Mutating a nanobody against a cod CARD domain-containing protein

The target was a CARD domain-containing protein from Gadus morhua, with this sequence: LADLELRRVRCEFVKTVKISVIRGLLDDLLEQKVFSTEDKDSVMENERSRKDRARCLIDMVIGKGEKASRIMIASMKKKYYDLCSTLGLISSPAGVGELLP

The starting nanobody, numbered sequentially along its chain rather than by an antibody scheme, was: QVQLQESGGGLVQAGGSLRLSCAASGRTSSISAMGWFRQAPGKEREFVAAINRYIGDTKYVDSVKGRFTISRDNSKNTVYLEMNSLKPEDTAVYYCGAGRIYDEESVREEKYKYWGQGTQVTVSS

This is the structural model for those sequences.
Amino acid sequence: LADLELRRVRCEFVKTVKISVIRGLLDDLLEQKVFSTEDKDSVMENERSRKDRARCLIDMVIGKGEKASRIMIASMKKKYYDLCSTLGLISSPAGVGELLP
Amino acid sequence: QVQLQESGGGLVQAGGSLRLSCAASGRTSSISAMGWFRQAPGKEREFVAAINRYIGDTKYVDSVKGRFTISRDNSKNTVYLEMNSLKPEDTAVYYCGAGRIYDEESVREEKYKYWGQGTQVTVSS
Repeated sequence: LADLELRRVRCEFVKTVKISVIRGLLDDLLEQKVFSTEDKDSVMENERSRKDRARCLIDMVIGKGEKASRIMIASMKKKYYDLCSTLGLISSPAGVGELLP
Repeated sequence: QVQLQESGGGLVQAGGSLRLSCAASGRTSSISAMGWFRQAPGKEREFVAAINRYIGDTKYVDSVKGRFTISRDNSKNTVYLEMNSLKPEDTAVYYCGAGRIYDEESVREEKYKYWGQGTQVTVSS
């Protein structure tokens, strides 16, 4: 489940994600109607650090649910291959087996 | 601006239970953390519990673990504190706080920008 995958990688995402990636993900999430303009502005508040912006972004997506989380992961896989490798969000050929221990 | 309103305080005998509510209104989209603090007469305000508004992660001060439960209902922008097995030392004014960031520092009152007026909880022996 995509929201559980984001939860699993949350700590490393916060630690490693660059501001340029945060901005790009916000643009994609806005275009896909996952985020409103208010959501994007909240993430980018002037007094938030890079890490706080990352926390806000990923937590909001997880909180919005499975579909929103799937869209974020797809955007990252499409645009940010090295980040996905670092996070362990590797492409699965089947997709079914990733839900089992 | 975010406004917080507590309710549910009162007088209860030791061993009893209470449920506090904190309703948030205004611009809540910037709030990641909500929590409860308490202040007994002559003492500093102390942390009780906090919750991540989006993902539901929680923190508790050790003295309330197993007895108090913080929860949220985002459809009502409300957090709750279920207080069970109450002791006289739980007597205090309980304050709801809201902050922009939820992290390991969310046990500190300085991380919370918005505060309610408080609700009195009195536990008699």

Every structure, and every gain, loss or tie described here, was computed rather than measured.

The first variant carried Ile101→Arg in the binder's CDR3, and in silico it looked like a large downgrade. Ile101 had rested against the target's Asp52. Arginine might seem a natural partner for an aspartate, but the variant could not be placed reliably on the target. Perhaps a long, charged side chain did not fit so near the target's Arg48. The starting design remained the baseline.

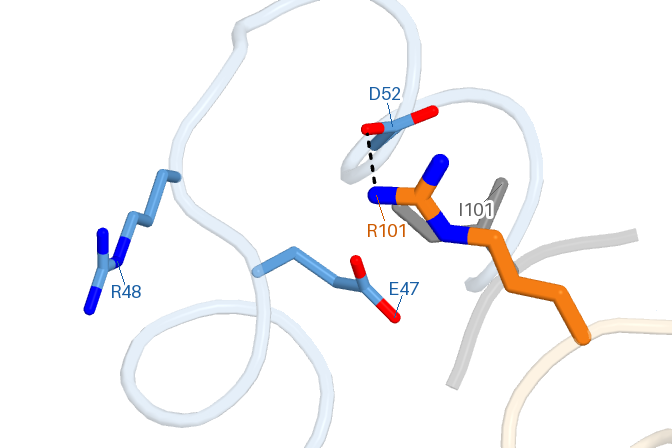
Ile101→Arg near the target's Glu47, Arg48 and Asp52, with the old side chain gray, the new one orange and target residues blue. Only one of the repeated predictions is pictured each time, with dashes for its possible hydrogen bonds; the text goes by what most predictions agree on, which may be fewer bonds.

The variant with Ser29→Asn + Tyr54→Phe + Arg100→Lys + Tyr102→Trp was predicted to bind more tightly than the baseline. In CDR1, Ser29's backbone hydrogen bond to the target's Ser42 gave way to Asn29 touching Glu38 and hydrogen-bonding to Asp39. In CDR2, Phe54 covered the target's Asp59 and Met60 as tyrosine had. In CDR3, Lys100 kept the salt bridge to the target's Glu45 and the backbone bond to Arg48, losing the bridge to Glu47 but also a close approach to Arg48's positive charge. Trp102, like tyrosine, only grazed the target. No single mutation could be credited, and all four entered the baseline.

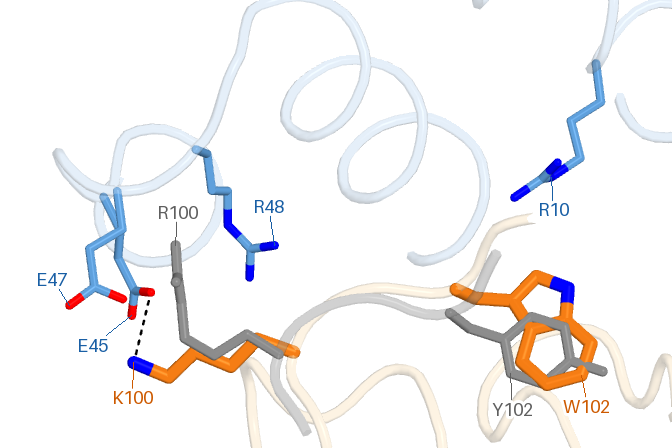
Arg100→Lys + Tyr102→Trp near the target's Arg10, Glu45, Glu47 and Arg48.

With Phe54→Ile in the binder, the complex was expected to be less stable. Isoleucine still met the target's Asp59 but no longer reached Met60, suggesting that a branched chain could not replace the ring's broad face. Elsewhere in the binder, Trp102 gained a backbone hydrogen bond, while Asn29 and Lys100 lost contacts. Phe54 stayed.

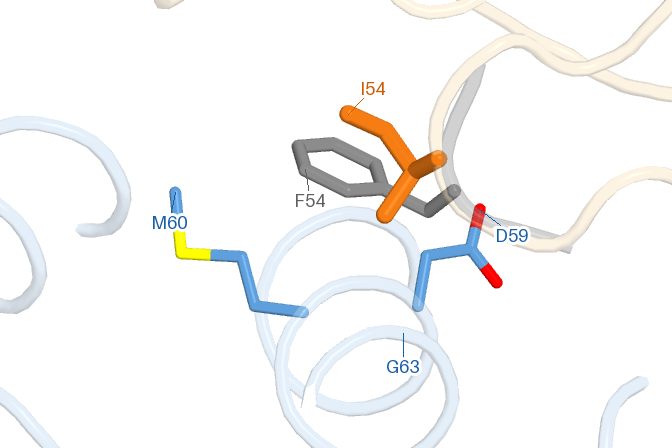
Phe54→Ile beside the target's Asp59, Met60 and Gly63.

Next came Asn52→Lys in CDR2, and predicted affinity fell sharply. Asn52 had hydrogen-bonded to the target's Asp59. Lysine could in principle form a salt bridge there, yet no dependable binding arrangement emerged. The site probably required a short polar group, and the mutation was dropped.

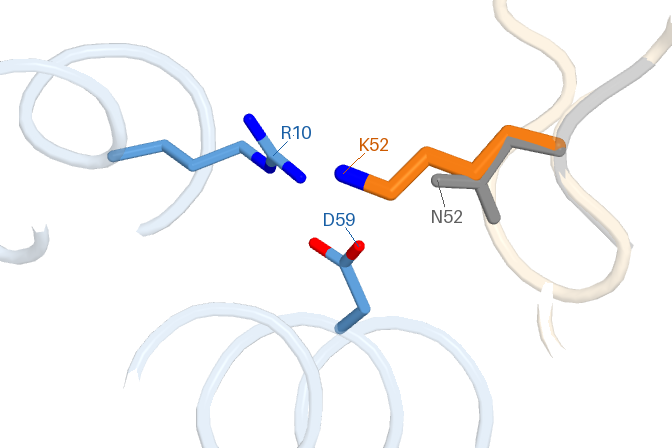
Asn52→Lys, laid onto the earlier design's pose, near the target's Arg10 and Asp59.

The computed outcome for Asn52→Leu, relative to the baseline, was a large loss. Leucine is close to asparagine in size but its side chain cannot hydrogen-bond, and it made no lasting contact with the target. The binder's Lys100 also lost its salt bridge to the target's Glu45, and Asn29 its bond to Asp39. Together with the lysine result, this implied that both size and polarity mattered, and Asn52 was kept.

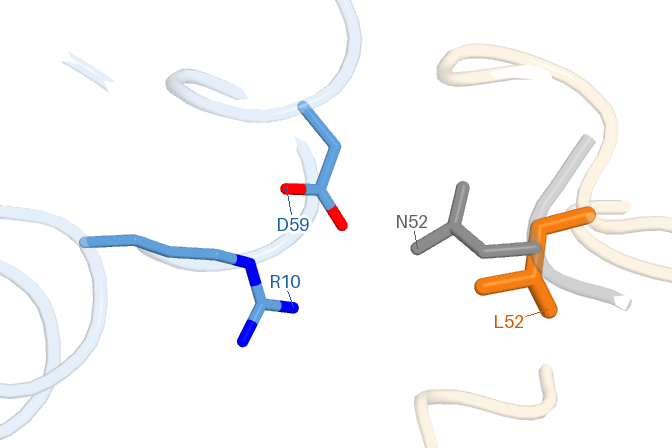
Asn52→Leu near the target's Arg10 and Asp59.

Checked in silico, Asn29→Lys looked like a wash. Lysine lay against the target's Glu38 as asparagine had, and turned the hydrogen bond with Asp39 into a salt bridge. Exposed salt bridges often add little, because both charges give up favorable interactions with water. The baseline kept Asn29.

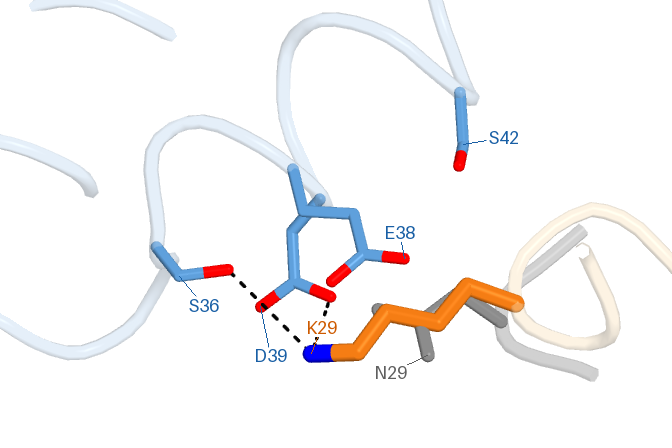
Asn29→Lys near the target's Ser36, Glu38, Asp39 and Ser42.

The Ile101→Val variant was modelled as binding more tightly than the baseline. Valine, one carbon smaller, still sat against the target's Asp52. The neighboring binder residue Trp102 gained a backbone hydrogen bond to the target's Arg10, while Lys100 fitted less closely against Glu45. A smaller side chain may have let CDR3 settle better, which would also fit the arginine result. Val101 was carried forward.

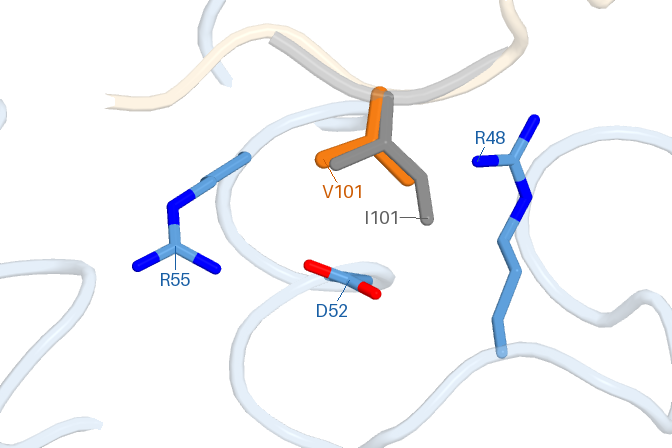
Ile101→Val beside the target's Arg48, Asp52 and Arg55.

Given Phe54→Thr, the complex was predicted to be much less stable. Where the ring had covered the target's Asp59 and Met60, threonine merely brushed Asp59 and Gly63. Being smaller and more polar than isoleucine, it presumably buried even less of this surface. Phe54 was retained.

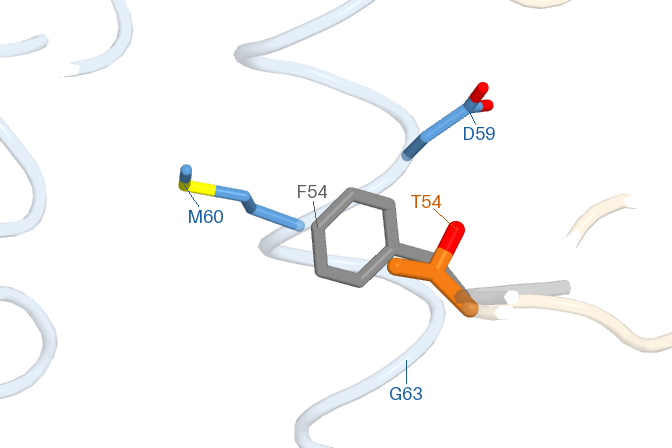
Phe54→Thr beside the target's Asp59, Met60 and Gly63.

For Asn29→Asp + Ser30→Gln + Phe54→Met + Asp57→Glu, computed affinity worsened greatly. Asp29 replaced a hydrogen bond to the target's Asp39 with a close pairing of negative charges. Gln30 touched the target's Ser42 but lacked serine's backbone bond to Arg48, and Met54 met Asp59 and Gly63 while missing Met60. Glu57 kept aspartate's charge yet lost its salt bridge to the target's Arg7. Any of these could have contributed, and none was adopted.

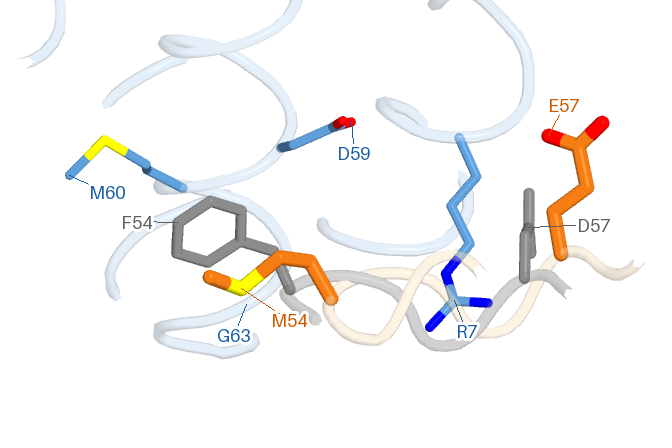
Phe54→Met + Asp57→Glu near the target's Arg7, Asp59, Met60 and Gly63.

The predicted outcome for Ser32→Phe in CDR1 was a gain over the baseline. Serine had made no consistent contact, whereas the ring lay across the target's Cys56, Asp59 and Met60. The binder's Val101 also reached the target's Arg55 and Cys56, and Arg27 formed a salt bridge with Glu45. The ring probably filled unused space, shielding nonpolar surface on the same helix that the binder's Phe54 touched. Phe32 joined the baseline.

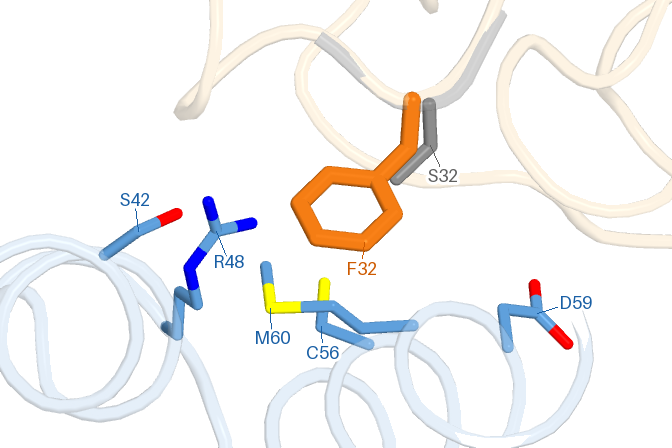
Ser32→Phe among the target's Ser42, Arg48, Cys56, Asp59 and Met60.

In silico, Asn29→His + Ser30→Lys + Asn52→Tyr + Phe54→Tyr looked like a major downgrade. The baseline's Asn29 had by now been hydrogen-bonding to the target's Glu38, Asp39 and Ser42, with Ser30 bonded to Arg48, Asn52 to Asp59, and Phe54 against Asp59 and Met60. The variant had no trustworthy pose for comparison. Bulky Tyr52 was a reasonable suspect, given the earlier results there, but was not isolated. The baseline stood.

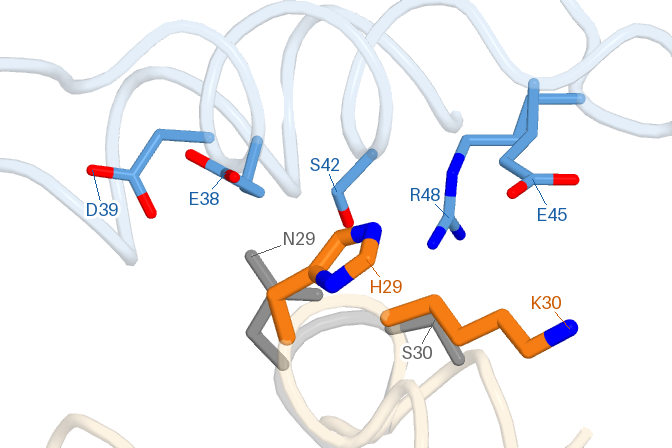
Asn29→His + Ser30→Lys near the target's Glu38, Asp39, Ser42, Glu45 and Arg48.

The variant with Asn29→Ser + Phe32→Glu + Trp102→Phe + Asp103→Ser was predicted to bind far less tightly than the baseline. Glu32 gave up the target's Cys56 and Met60 and put a negative charge beside Asp59, while the binder contacts that had arrived with Phe32 disappeared. Ser29 held only the target's Glu38, and Phe102 lacked the backbone bond to Arg10. Ser103 removed a likely repulsion with the target's Asp52 but scarcely reached Arg55, which aspartate had rested against. Any benefit was hidden among the losses, and the set was discarded.

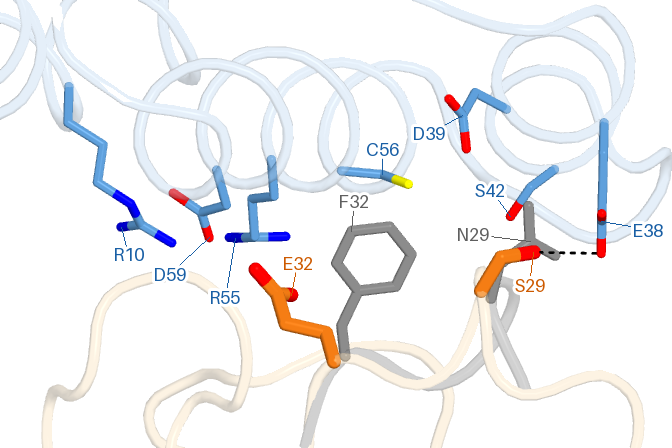
Phe32→Glu + Asn29→Ser near the target's Arg10, Glu38, Asp39, Ser42, Arg55, Cys56 and Asp59.

With Phe54→Tyr alone, the complex was expected to be about as stable as before. Tyrosine, the starting residue here, covered the target's Asp59 and Met60 and also reached Gly63, while the binder's Arg27 lost its bridge to Glu45. The ring apparently mattered more than the presence or absence of a hydroxyl. Phe54 stayed in the baseline.

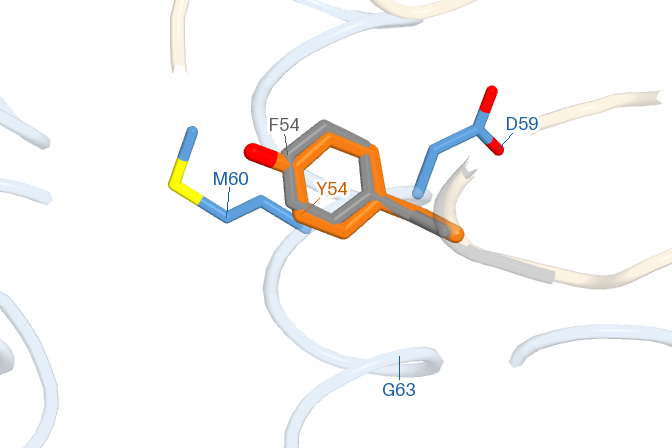
Phe54→Tyr beside the target's Asp59, Met60 and Gly63.

Arg27→Tyr in CDR1 left predicted affinity roughly unchanged. The salt bridge with the target's Glu45 was exchanged for ring contact with Glu38. Since the previous variant had also shed this bridge without an evident penalty, it seemed dispensable. Arg27 remained.

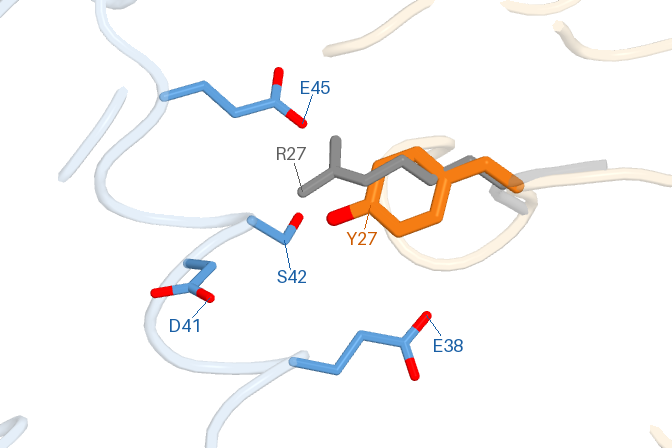
Arg27→Tyr near the target's Glu38, Asp41, Ser42 and Glu45.

The computed result for Asn29→Ser + Phe54→His + Val101→Leu + Trp102→Glu was a heavy loss against the baseline. The mutations touched all three binder loops, replacing Asn29's hydrogen-bonding amide, Phe54's nonpolar ring, the compact Val101 against the target's Asp52, Arg55 and Cys56, and Trp102 beside Arg10. The resulting pose was too uncertain for contacts to explain the loss. None was carried forward.

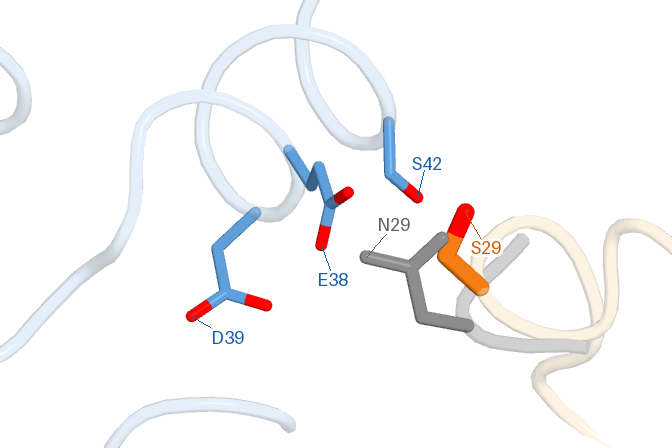
Asn29→Ser, with the variant laid onto the earlier design's pose, near the target's Glu38, Asp39 and Ser42.

Checked in silico, Ser30→Arg + Phe32→Gln + Asp57→Glu + Val101→Ile looked like a steep downgrade. Arg30 traded a backbone bond to the target's Arg48 for a salt bridge with Glu45. Gln32 hydrogen-bonded to Asp59 and the Arg55 backbone but left the target's Cys56 and Met60. Glu57 again missed the target's Arg7, and Ile101 touched only Asp52. The binder's Arg27, Asn29 and Trp102 also lost contacts. The new polar interactions apparently could not repay these losses, and the baseline was unchanged.

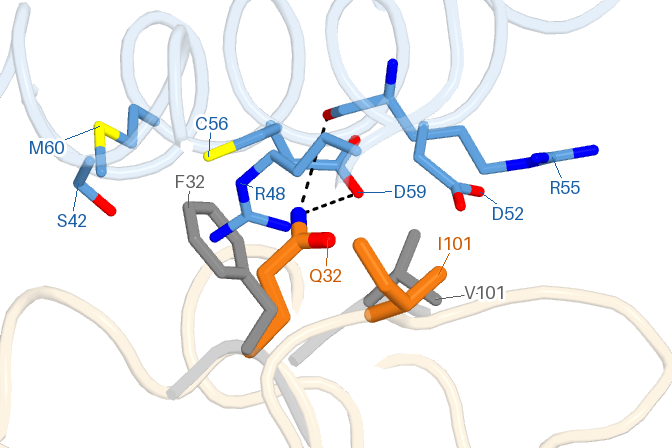
Phe32→Gln + Val101→Ile near the target's Ser42, Arg48, Asp52, Arg55, Cys56, Asp59 and Met60.

The Ile55→Pro variant, altered in CDR2, was predicted to bind less tightly than the baseline. Proline kept isoleucine's backbone hydrogen bond to the target's Arg7 and its contacts with Asp59 and Ile62. However, the binder's Phe32 and Phe54 both lost touch with Asp59, so proline's constrained backbone may have shifted the surrounding side chains. Ile55 was kept.

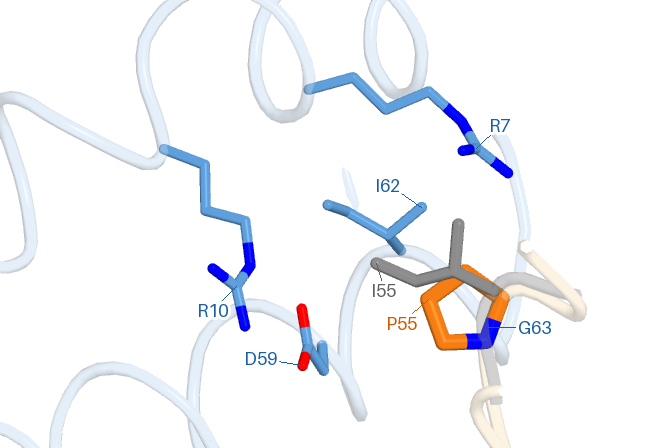
Ile55→Pro near the target's Arg7, Arg10, Asp59, Ile62 and Gly63.

The best design overall carried Ser29→Asn + Ser32→Phe + Tyr54→Phe + Arg100→Lys + Ile101→Val + Tyr102→Trp. It had a confidently modelled interface and was predicted to bind far better than the start. Its sequence was: QVQLQESGGGLVQAGGSLRLSCAASGRTNSIFAMGWFRQAPGKEREFVAAINRFIGDTKYVDSVKGRFTISRDNSKNTVYLEMNSLKPEDTAVYYCGAGKVWDEESVREEKYKYWGQGTQVTVSS

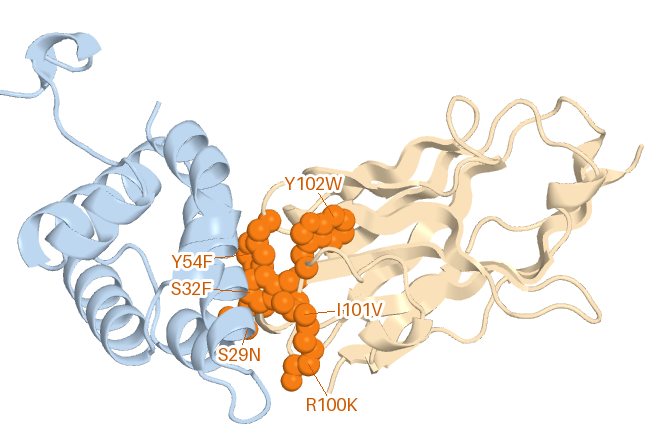
The whole final complex, with the target pale blue, the binder pale orange and side chains that differ from the start as orange spheres.

The predictions favored a binder that covered the target's helix from Asp52 to Ile62 with well-fitted side chains. That meant phenylalanine at binder position 32 over Cys56 and Met60, phenylalanine or tyrosine at 54, isoleucine rather than proline at 55, and a compact valine at 101. The short, polar Asn52, bonded to the target's Asp59, tolerated none of the replacements tried.

Around this core, the favored design paired the binder's Asp57 with the target's Arg7 and Lys100 with Glu45, and made backbone bonds from Ser30 to Arg48 and Trp102 to Arg10, though none of these was tested alone. Binder position 29 accepted asparagine or lysine, and 27 arginine or tyrosine. The predictions argued against long cations at 52 or 101, a nonpolar residue at 52 and smaller branched residues at 54. More tentatively, because the evidence came from combined mutations, they disfavored lengthening Asp57, making position 32 polar, and placing acids at 29 or 32 beside the target's Asp39 and Asp59.